User: The target is a bacterial protein with a restriction-system Mrr-like N-terminal domain, possibly shown here as just one domain. The binder is a nanobody, and both chains are numbered sequentially.

Target sequence: MQKNSTKIANFSVNDLILFCIHSIVLNSEQCSFERLVKECFTLFPDTLKFSRYPIWPDSRKLDRPLRALRSEKLIIGDSKNYFILTKTGEEKALEVAKSLRQGKLL

Starting nanobody: QVQLQESGGGLVQPGGSLRLSCAASGSTSSIYQMGWYRQVPGKERELVATILWSGSTNFADSARGRFTISRGNAKNTVYLQMNNLKPEDTAVYYCWSKSYSSPGEKTWGQGTQVTVSS

The predicted pose of the binder on its target:
């Protein structure tokens, strides 16, 4: 059974991407756009896969979610540099992480 | 700007414990991450532990299960409790912080020596 594929429908793409940013920064890494693509594709491949080439990530699928997360003031930064969680973003990301753990998706 | 001062390092026998402290001063209200790195001479600094503003924590594999990281009540002090110390834990331990006033950049303490010798 593929990891996380059957339960992802209970979470918005925005929530899953926020969780990925949280995972990266918690590991003391800089959350560049490329690093985020790798994390999101590793943990939640259905959110980024190309329909014809599912082993490859379609990084453009992050554009609208990242814009939404910035608009909601959950993250700051941009794709040319790196992303950082705001304090509100950390609180939301922690809620998502707890929900993922309770659903046994982690 | 933020200043960090570490304390609590020293000499300990294998299997022993030490508690490191890192006190932050200055513009501490904008700190959103703190943690510990360590450096063995001739090697690059490596992550030991991270604590986020929310209280979320993470550890390097070498520290997991033996070390804990916590924050004091005022959130200006971070502690690293190191248990079951091994000779390979010998290093200079550096506290670091990140602040919204200089986003993405770490501020470092001066380091405290931990030596584990049989």
């Amino acid at each position: 059974m593929q990891k996380n594929s059957t339960k992802i429908a209970n979470f918005s793409v925005n929530d899953l991407i926020l969780f990925c940013i949280h995972s990266i920064v918690l590991n003391s890494e800089q959350c560049s756009f490329e690093r985020l693509v790798k994390e999101c594709f590793t943990l939640f491949p259905d959110t980024l896969k190309f329909s014809r080439y599912p082993i490859w990530p379609d990084s453009r699928k992050l554009d609208r979610p990242l814009r939404a997360l910035r608009s909601e003031k959950l993250i700051i930064g941009d794709s040319k540099n790196y992303f950082i969680l705001t304090k509100t973003g950390e609180e939301k990301a922690l809620e998502v992480a707890k929900s993922l753990r309770q659903g046994k998706l982690l | 700007q933020v200043q960090l001062q570490e304390s609590g390092g020293g000499l300990v026998q294998p299997g022993g414990s030490l508690r490191l402290s890192c006190a932050a001063s200055g513009s501490t209200s904008s700190i959103y991450q703190m943690g510990w790195y360590r450096q063995v001479p001739g090697k690059e600094r490596e992550l030991v532990a991270t604590i986020l503003w929310s209280g979320s924590t993470n550890f390097a594999d070498s520290a997991r299960g033996r070390f804990t990281i916590s924050r004091g009540n005022a959130k200006n002090t971070v502690y690293l409790q190191m248990n079951n110390l091994k000779p390979e834990d010998t290093a200079v331990y550096y506290c670091w912080s990140k602040s919204y006033s200089s986003p993405g950049e770490k501020t470092w303490g001066q380091g405290t020596q931990v030596t584990v010798s049989s």

Where is the site?

Advisor: It spans the target's helical stretches H22–N27 and K87–L94, plus loop residues including S28, Y82 and I84. All structures and binding effects here come from calculation rather than experiment.

User: What about W53→P and N58→Q in the binder's CDR2? W53 touches target K87, E90 and E91, and N58 hydrogen-bonds to target L26 and N27.

Advisor: Predicted binding is much weaker, with no reliable pose. Proline removes a backbone NH and glutamine lengthens a polar side chain, so either could disrupt those bonds.

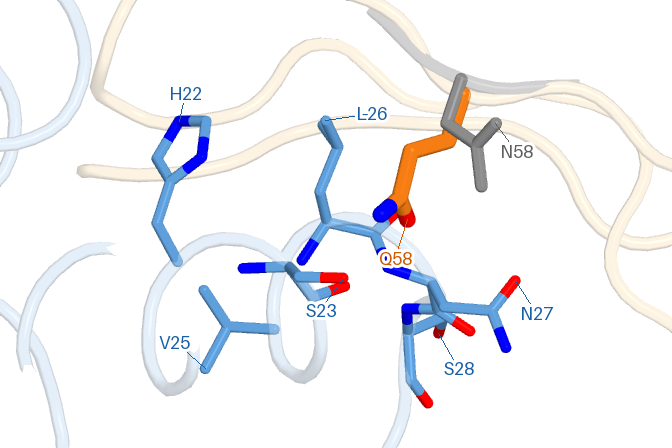
N58→Q overlaid on the baseline pose near target L26 and N27, with the old side chain gray, the new one orange and target residues blue. Here and below, any dashes link polar atoms that lie close in one sampled model; a bond that most other predictions lack is treated as absent in the text.

User: And T50→N with S56→H? Both CDR2 residues rest on target L26, and T50 bonds to its backbone.

Advisor: The calculation strongly disfavors the pair and finds no convincing complex. Larger side chains may crowd L26.

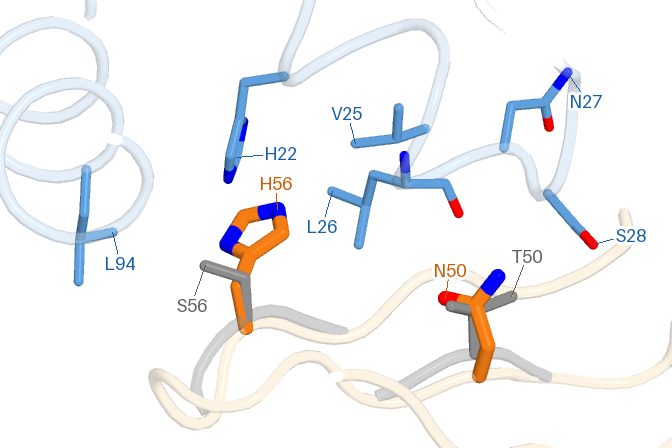
S56→H and T50→N overlaid on the baseline pose around target H22 and L26.

User: How about T28→I in CDR1 and K98→L in CDR3? Neither touches the target consistently.

Advisor: Predicted binding is stronger, and both mutations enter the baseline. Neither new residue makes a lasting contact, and binder S56 leaves target L26, so the contacts don't explain the gain.

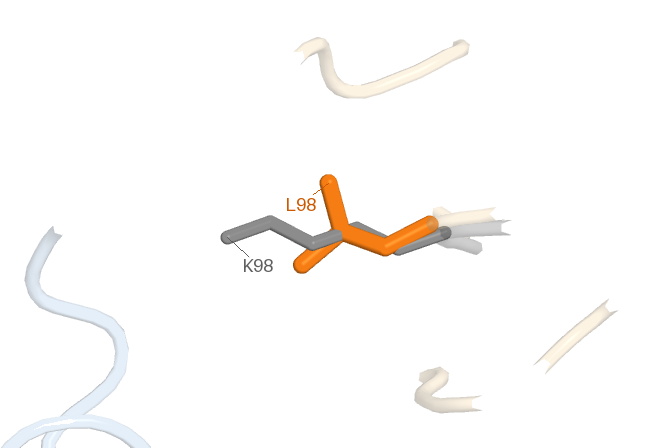
K98→L, with no target residue close enough to draw.

User: What of S29→D, Y32→V and T57→A? In CDR1, S29's backbone bonds to target K87 and Y32 lies against target I84. CDR2's T57 grazes target L26.

Advisor: This variant is heavily disfavored. D29 and A57 keep the old contacts, but V32 only brushes I84 and L85, and hydrogen bonds to target V25, S28 and L85 vanish. Valine may be too short to replace the ring.

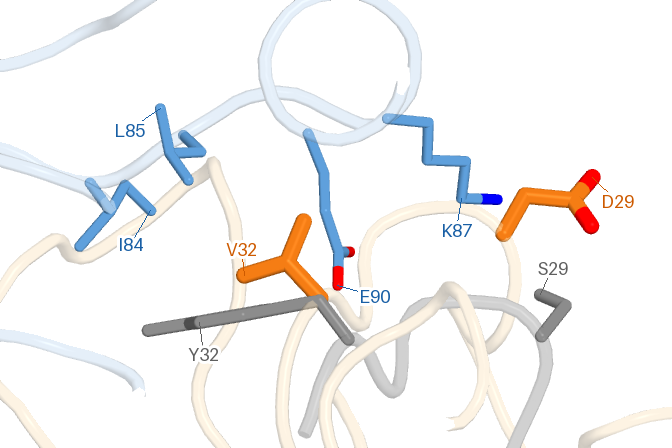
Y32→V and S29→D beside target I84, L85 and K87.

User: Suppose W53→I comes with Y100→F. W53 meets target K87, E90 and E91. CDR3's Y100 sits against target I76, T86 and K87, bonding to the L85 and K87 backbone.

Advisor: Predicted binding falls sharply, and no dependable pose emerges. Losing the tyrosine hydroxyl could cost those bonds, though the tryptophan is lost too.

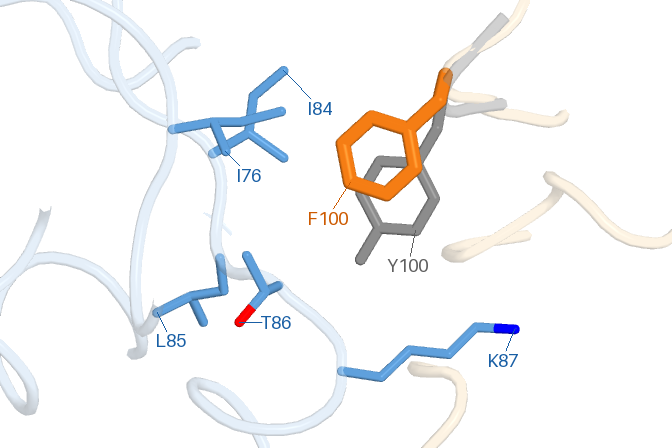
Y100→F overlaid on the baseline pose near target I76, L85 and K87.

User: And Q33→G, S54→A and S99→T? CDR1's Q33 bonds to the target's V25 backbone, CDR2's S54 bonds to target E90, and CDR3's S99 has no stable partner.

Advisor: The calculation favors this set, which becomes the baseline. G33 and T99 make no regular contact, while A54 keeps the backbone bond to E90 and packs against it. Binder T50 regains its hold on target L26 and L47 meets target N27, although some contacts elsewhere go. Smaller side chains may let the binder settle differently, but no single mutation can be credited.

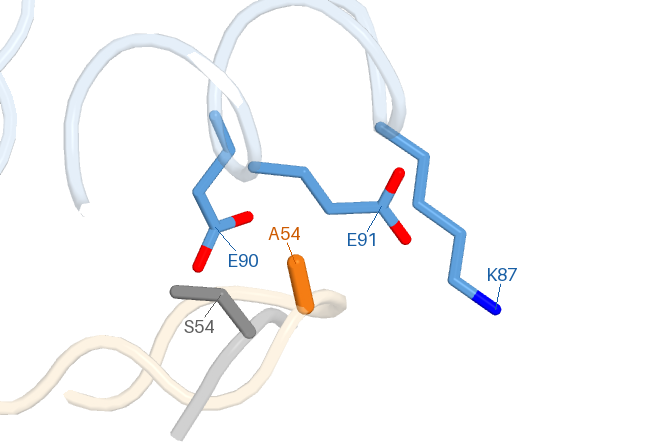
S54→A beside target K87, E90 and E91.

User: What does E105→G do alone? This CDR3 glutamate just skims target Q30.

Advisor: It strengthens predicted binding and is carried forward. G105 still only skims Q30, but binder L98 now packs against target S28, while N58 loses its bond to target L26. Glycine may let the loop adjust, or removing a negative charge may help near target E29.

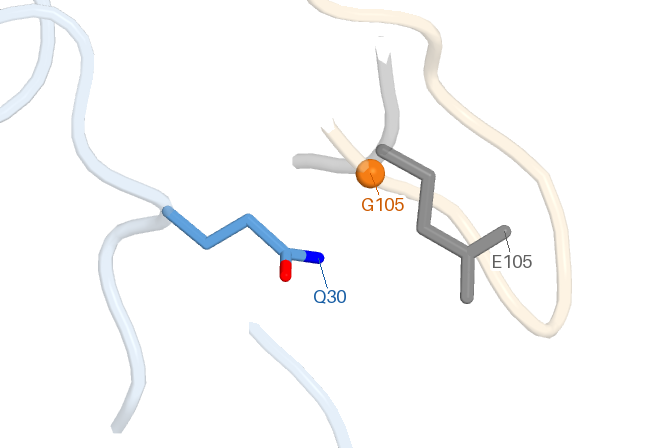
E105→G beside target Q30.

User: What about Y100→V with S101→T in CDR3? Y100 now nestles among target I76, Y82 and I84, and S101's backbone bonds to Y82.

Advisor: Predicted binding is far weaker, without a trustworthy pose. Valine probably covers too little of that hydrophobic patch, and branching at both positions could strain the loop.

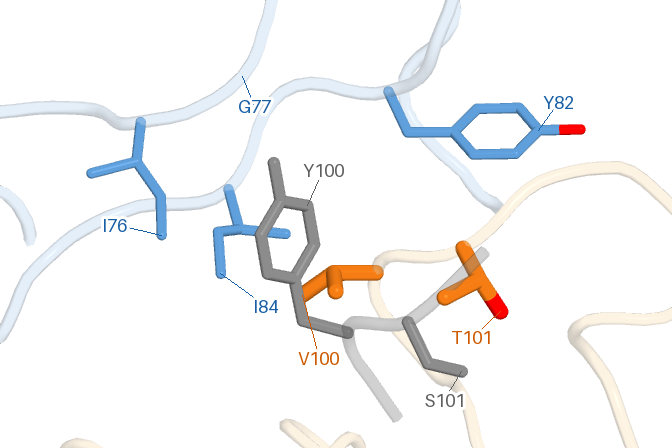
Y100→V and S101→T near target I76, Y82 and I84.

User: Take S56→G, N58→K and Y100→E. S56 now bonds to target H22 and E90, N58 leans on target L26, and Y100 covers the hydrophobic patch.

Advisor: The combination is strongly disfavored. K58 adds a bond to target N27, but G56 retains only the backbone bond to E90, and E100 reaches only I84. Losing the serine hydroxyl and putting charge on a nonpolar surface are both plausible costs.

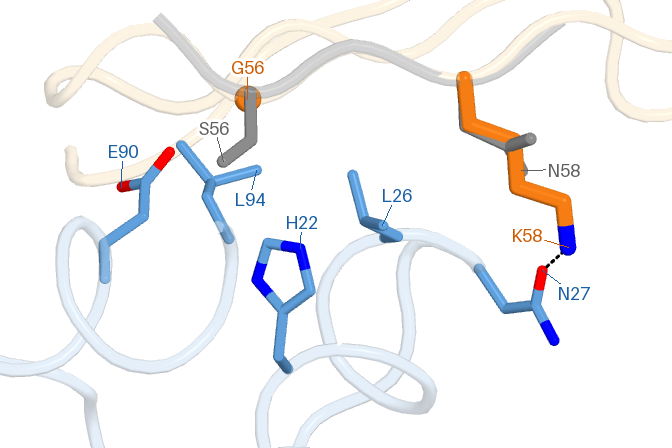
S56→G and N58→K near target H22, L26, N27 and E90.

User: How do S30→D and W53→I fare? CDR1's S30 has no persistent contact, and W53 now just bonds to target E90 through its backbone.

Advisor: Predicted binding is essentially unchanged, so the baseline stays. I53 preserves that bond and packs against target K87, while binder L98 and K106 lose contacts with target S28. A backbone bond needs no indole ring, which may explain the tolerance. It also casts suspicion on Y100→F in the earlier pairing, though that baseline differed.

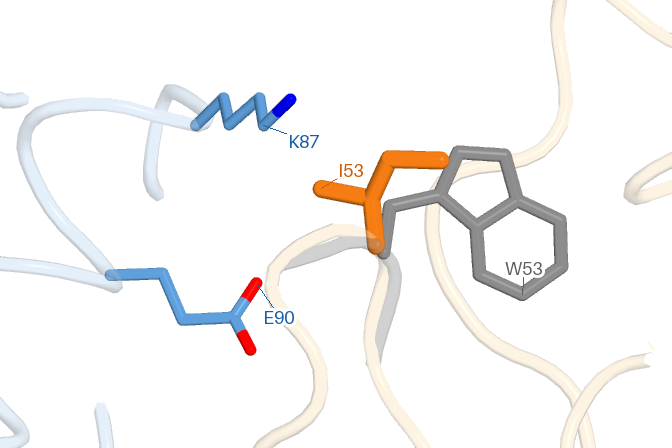
W53→I beside target K87 and E90.

User: And Y32→S with Y100→I? Y32 lies on target V25 and I84, and Y100 on target I76, Y82 and I84.

Advisor: The calculation disfavors this by a wide margin. S32 hardly reaches I84 and L85, and I100 loses Y82. The smaller side chains probably leave the hydrophobic surface poorly covered.

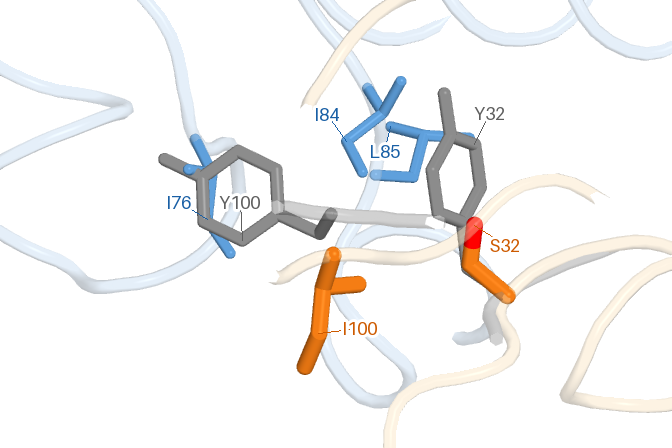
Y100→I and Y32→S near target I76, I84 and L85, with the baseline binder overlaid on the new pose.

User: What if S30→D accompanies S102→N in CDR3? Neither serine has a regular target partner.

Advisor: Predicted binding is weaker. The replacements also lack partners, but binder Y32 leaves target V25 and L98 leaves target S28, while other contacts form. S30→D appeared in the neutral variant, so an indirect effect of N102 is possible but unproven.

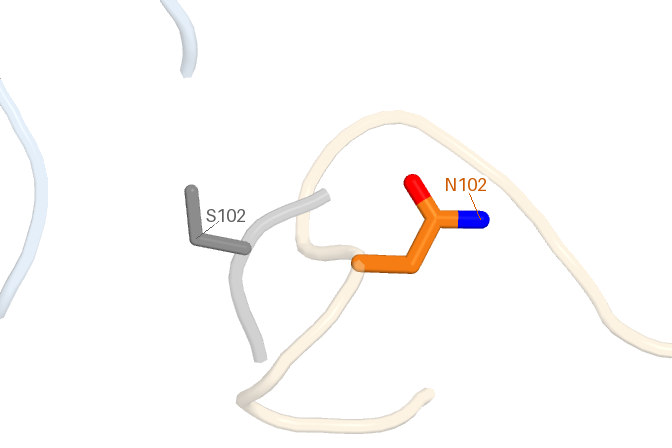
S102→N, with the baseline binder overlaid on the new pose and no target residue close enough to draw.

User: Consider T50→V, L98→F and Y100→R. T50 bonds to the target's L26 backbone, L98 touches target S28, and Y100 occupies its patch.

Advisor: These are heavily disfavored together, and the binder shifts. F98 reaches target E29 as well, but V50 has no hydroxyl for the L26 bond, and R100 keeps only I84. Those losses may outweigh the added packing.

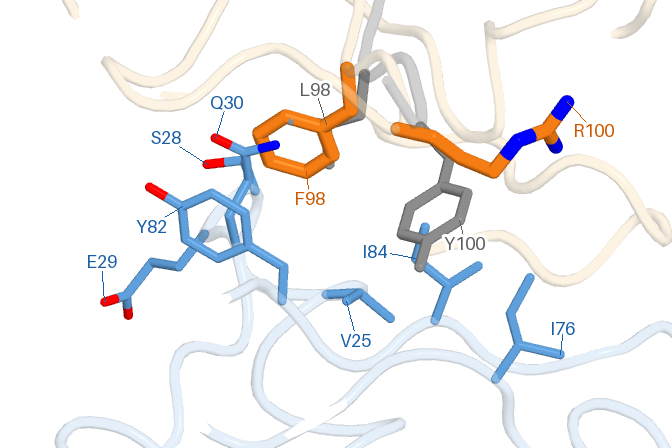
L98→F and Y100→R near target S28, E29, Y82 and I84.

User: What about just S56→P? The serine bonds to target H22 and E90, also using its backbone for E90.

Advisor: Predicted binding drops steeply, leaving no credible pose. Proline has neither a hydroxyl nor a backbone NH and restricts the loop's shape, so it probably breaks this network.

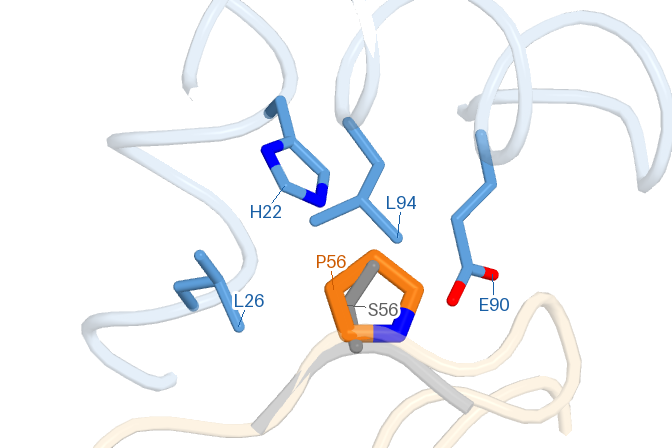
S56→P overlaid on the baseline pose near target H22 and E90.

User: And A54→S with Y100→E? A54 packs and bonds at target E90, while Y100 contacts target I76, Y82 and I84.

Advisor: The calculation strongly disfavors them and settles on no clear pose. Earlier baselines accommodated S54, making glutamate on the hydrophobic patch the likelier cause.

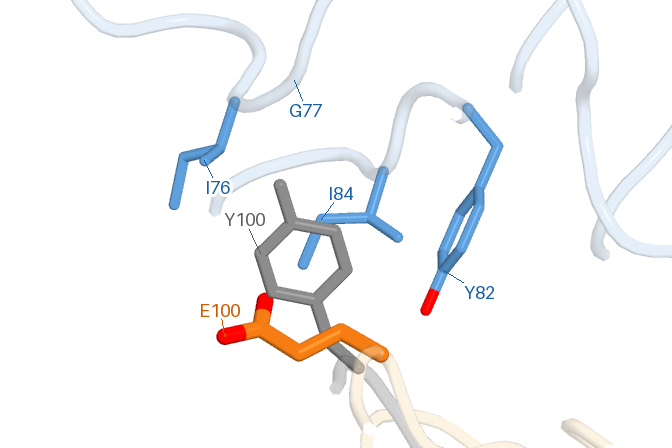
Y100→E overlaid on the baseline pose near target I76, Y82 and I84.

User: How does Y100→L do alone, given the tyrosine's contacts with target I76, Y82 and I84?

Advisor: Predicted binding weakens. Leucine holds only I84, which suggests that being hydrophobic is not enough and that tyrosine's reach and flat ring matter.

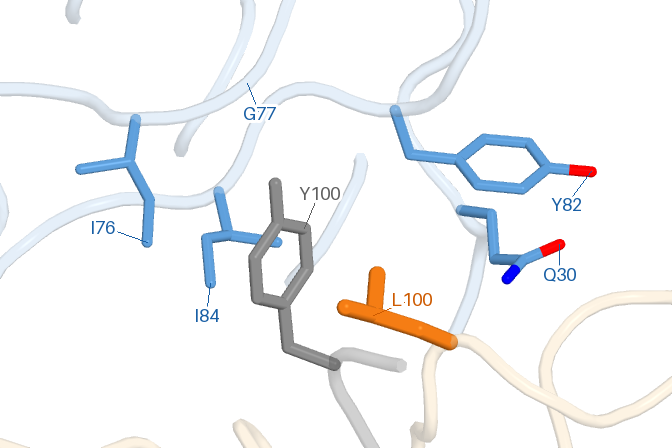
Y100→L beside target I76, Y82 and I84.

User: What of L52→I, G55→E and Y100→K? In CDR2, L52 touches target V25, L26 and E90, and G55's backbone bonds to E90. Y100 sits on its usual patch.

Advisor: Predicted binding is much weaker, and the pose moves. I52 loses E90, E55 scarcely meets it, and binder W53 and A54 lose their bonds to it. K100 touches only I84. Repulsion between E55 and target E90 may contribute.

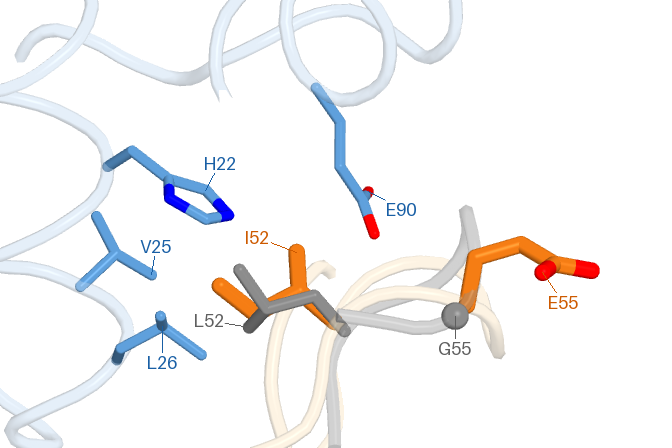
L52→I and G55→E near target V25, L26 and E90.

User: And Y32→N with T50→D? Y32 covers target V25 and I84, and T50 packs and bonds at target L26.

Advisor: This pair is strongly disfavored, with no reliable complex. Both put small, very polar groups against hydrophobic side chains, probably at the cost of packing and of shedding water.

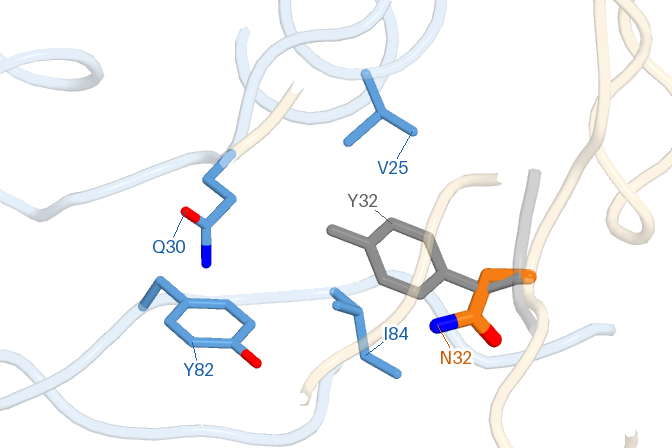
Y32→N overlaid on the baseline pose near target V25 and I84.

User: How about Y32→F, L52→F and T99→S? Y32 contacts target V25 and I84, L52 contacts target V25, L26 and E90, and T99 brushes target Y82.

Advisor: Predicted binding declines greatly, and the pose is uncertain. F52 may be too bulky, but the other mutations could also be responsible.

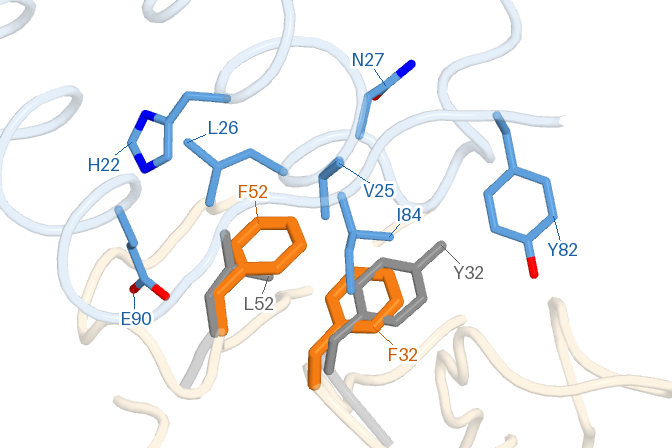
Y32→F and L52→F overlaid on the baseline pose near target V25, L26, I84 and E90.

User: Which design comes out best overall?

Advisor: It carries T28→I, Q33→G, S54→A, K98→L, S99→T and E105→G. Its predicted binding is far stronger than the starting design's, with moderate confidence in the interface.

Final sequence: QVQLQESGGGLVQPGGSLRLSCAASGSISSIYGMGWYRQVPGKERELVATILWAGSTNFADSARGRFTISRGNAKNTVYLQMNNLKPEDTAVYYCWSLTYSSPGGKTWGQGTQVTVSS

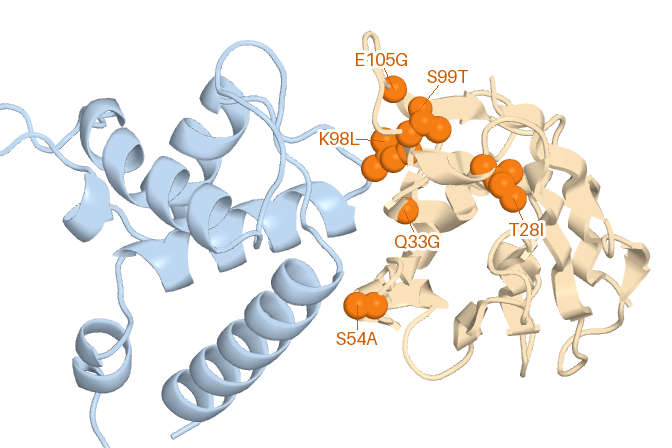
The final complex, with the target pale blue, the binder pale orange and side chains that differ from the start as orange spheres.

User: So what does this target want from a binder?

Advisor: The predictions favor tyrosines at binder positions 32 and 100, covering target V25, I76, Y82 and I84. In CDR2, they favor backbone bonds from residues 53–56 to target E90, with small A54 and G55 and a serine at 56 that also reaches target H22. The side chain at 53 appears more negotiable. Target L26 suits leucine at 52 and threonine at 50, which both packs and hydrogen-bonds. Binder Y37, W96, L98 and K106 surround target S28, with glycine preferred over glutamate at 105.

The predictions argue against proline at 56, smaller or charged residues at 100, small residues at 32, and acidic groups beside target E90 or L26. Only Y100→L, S56→P and E105→G appear in isolation, so the other preferences are more tentative.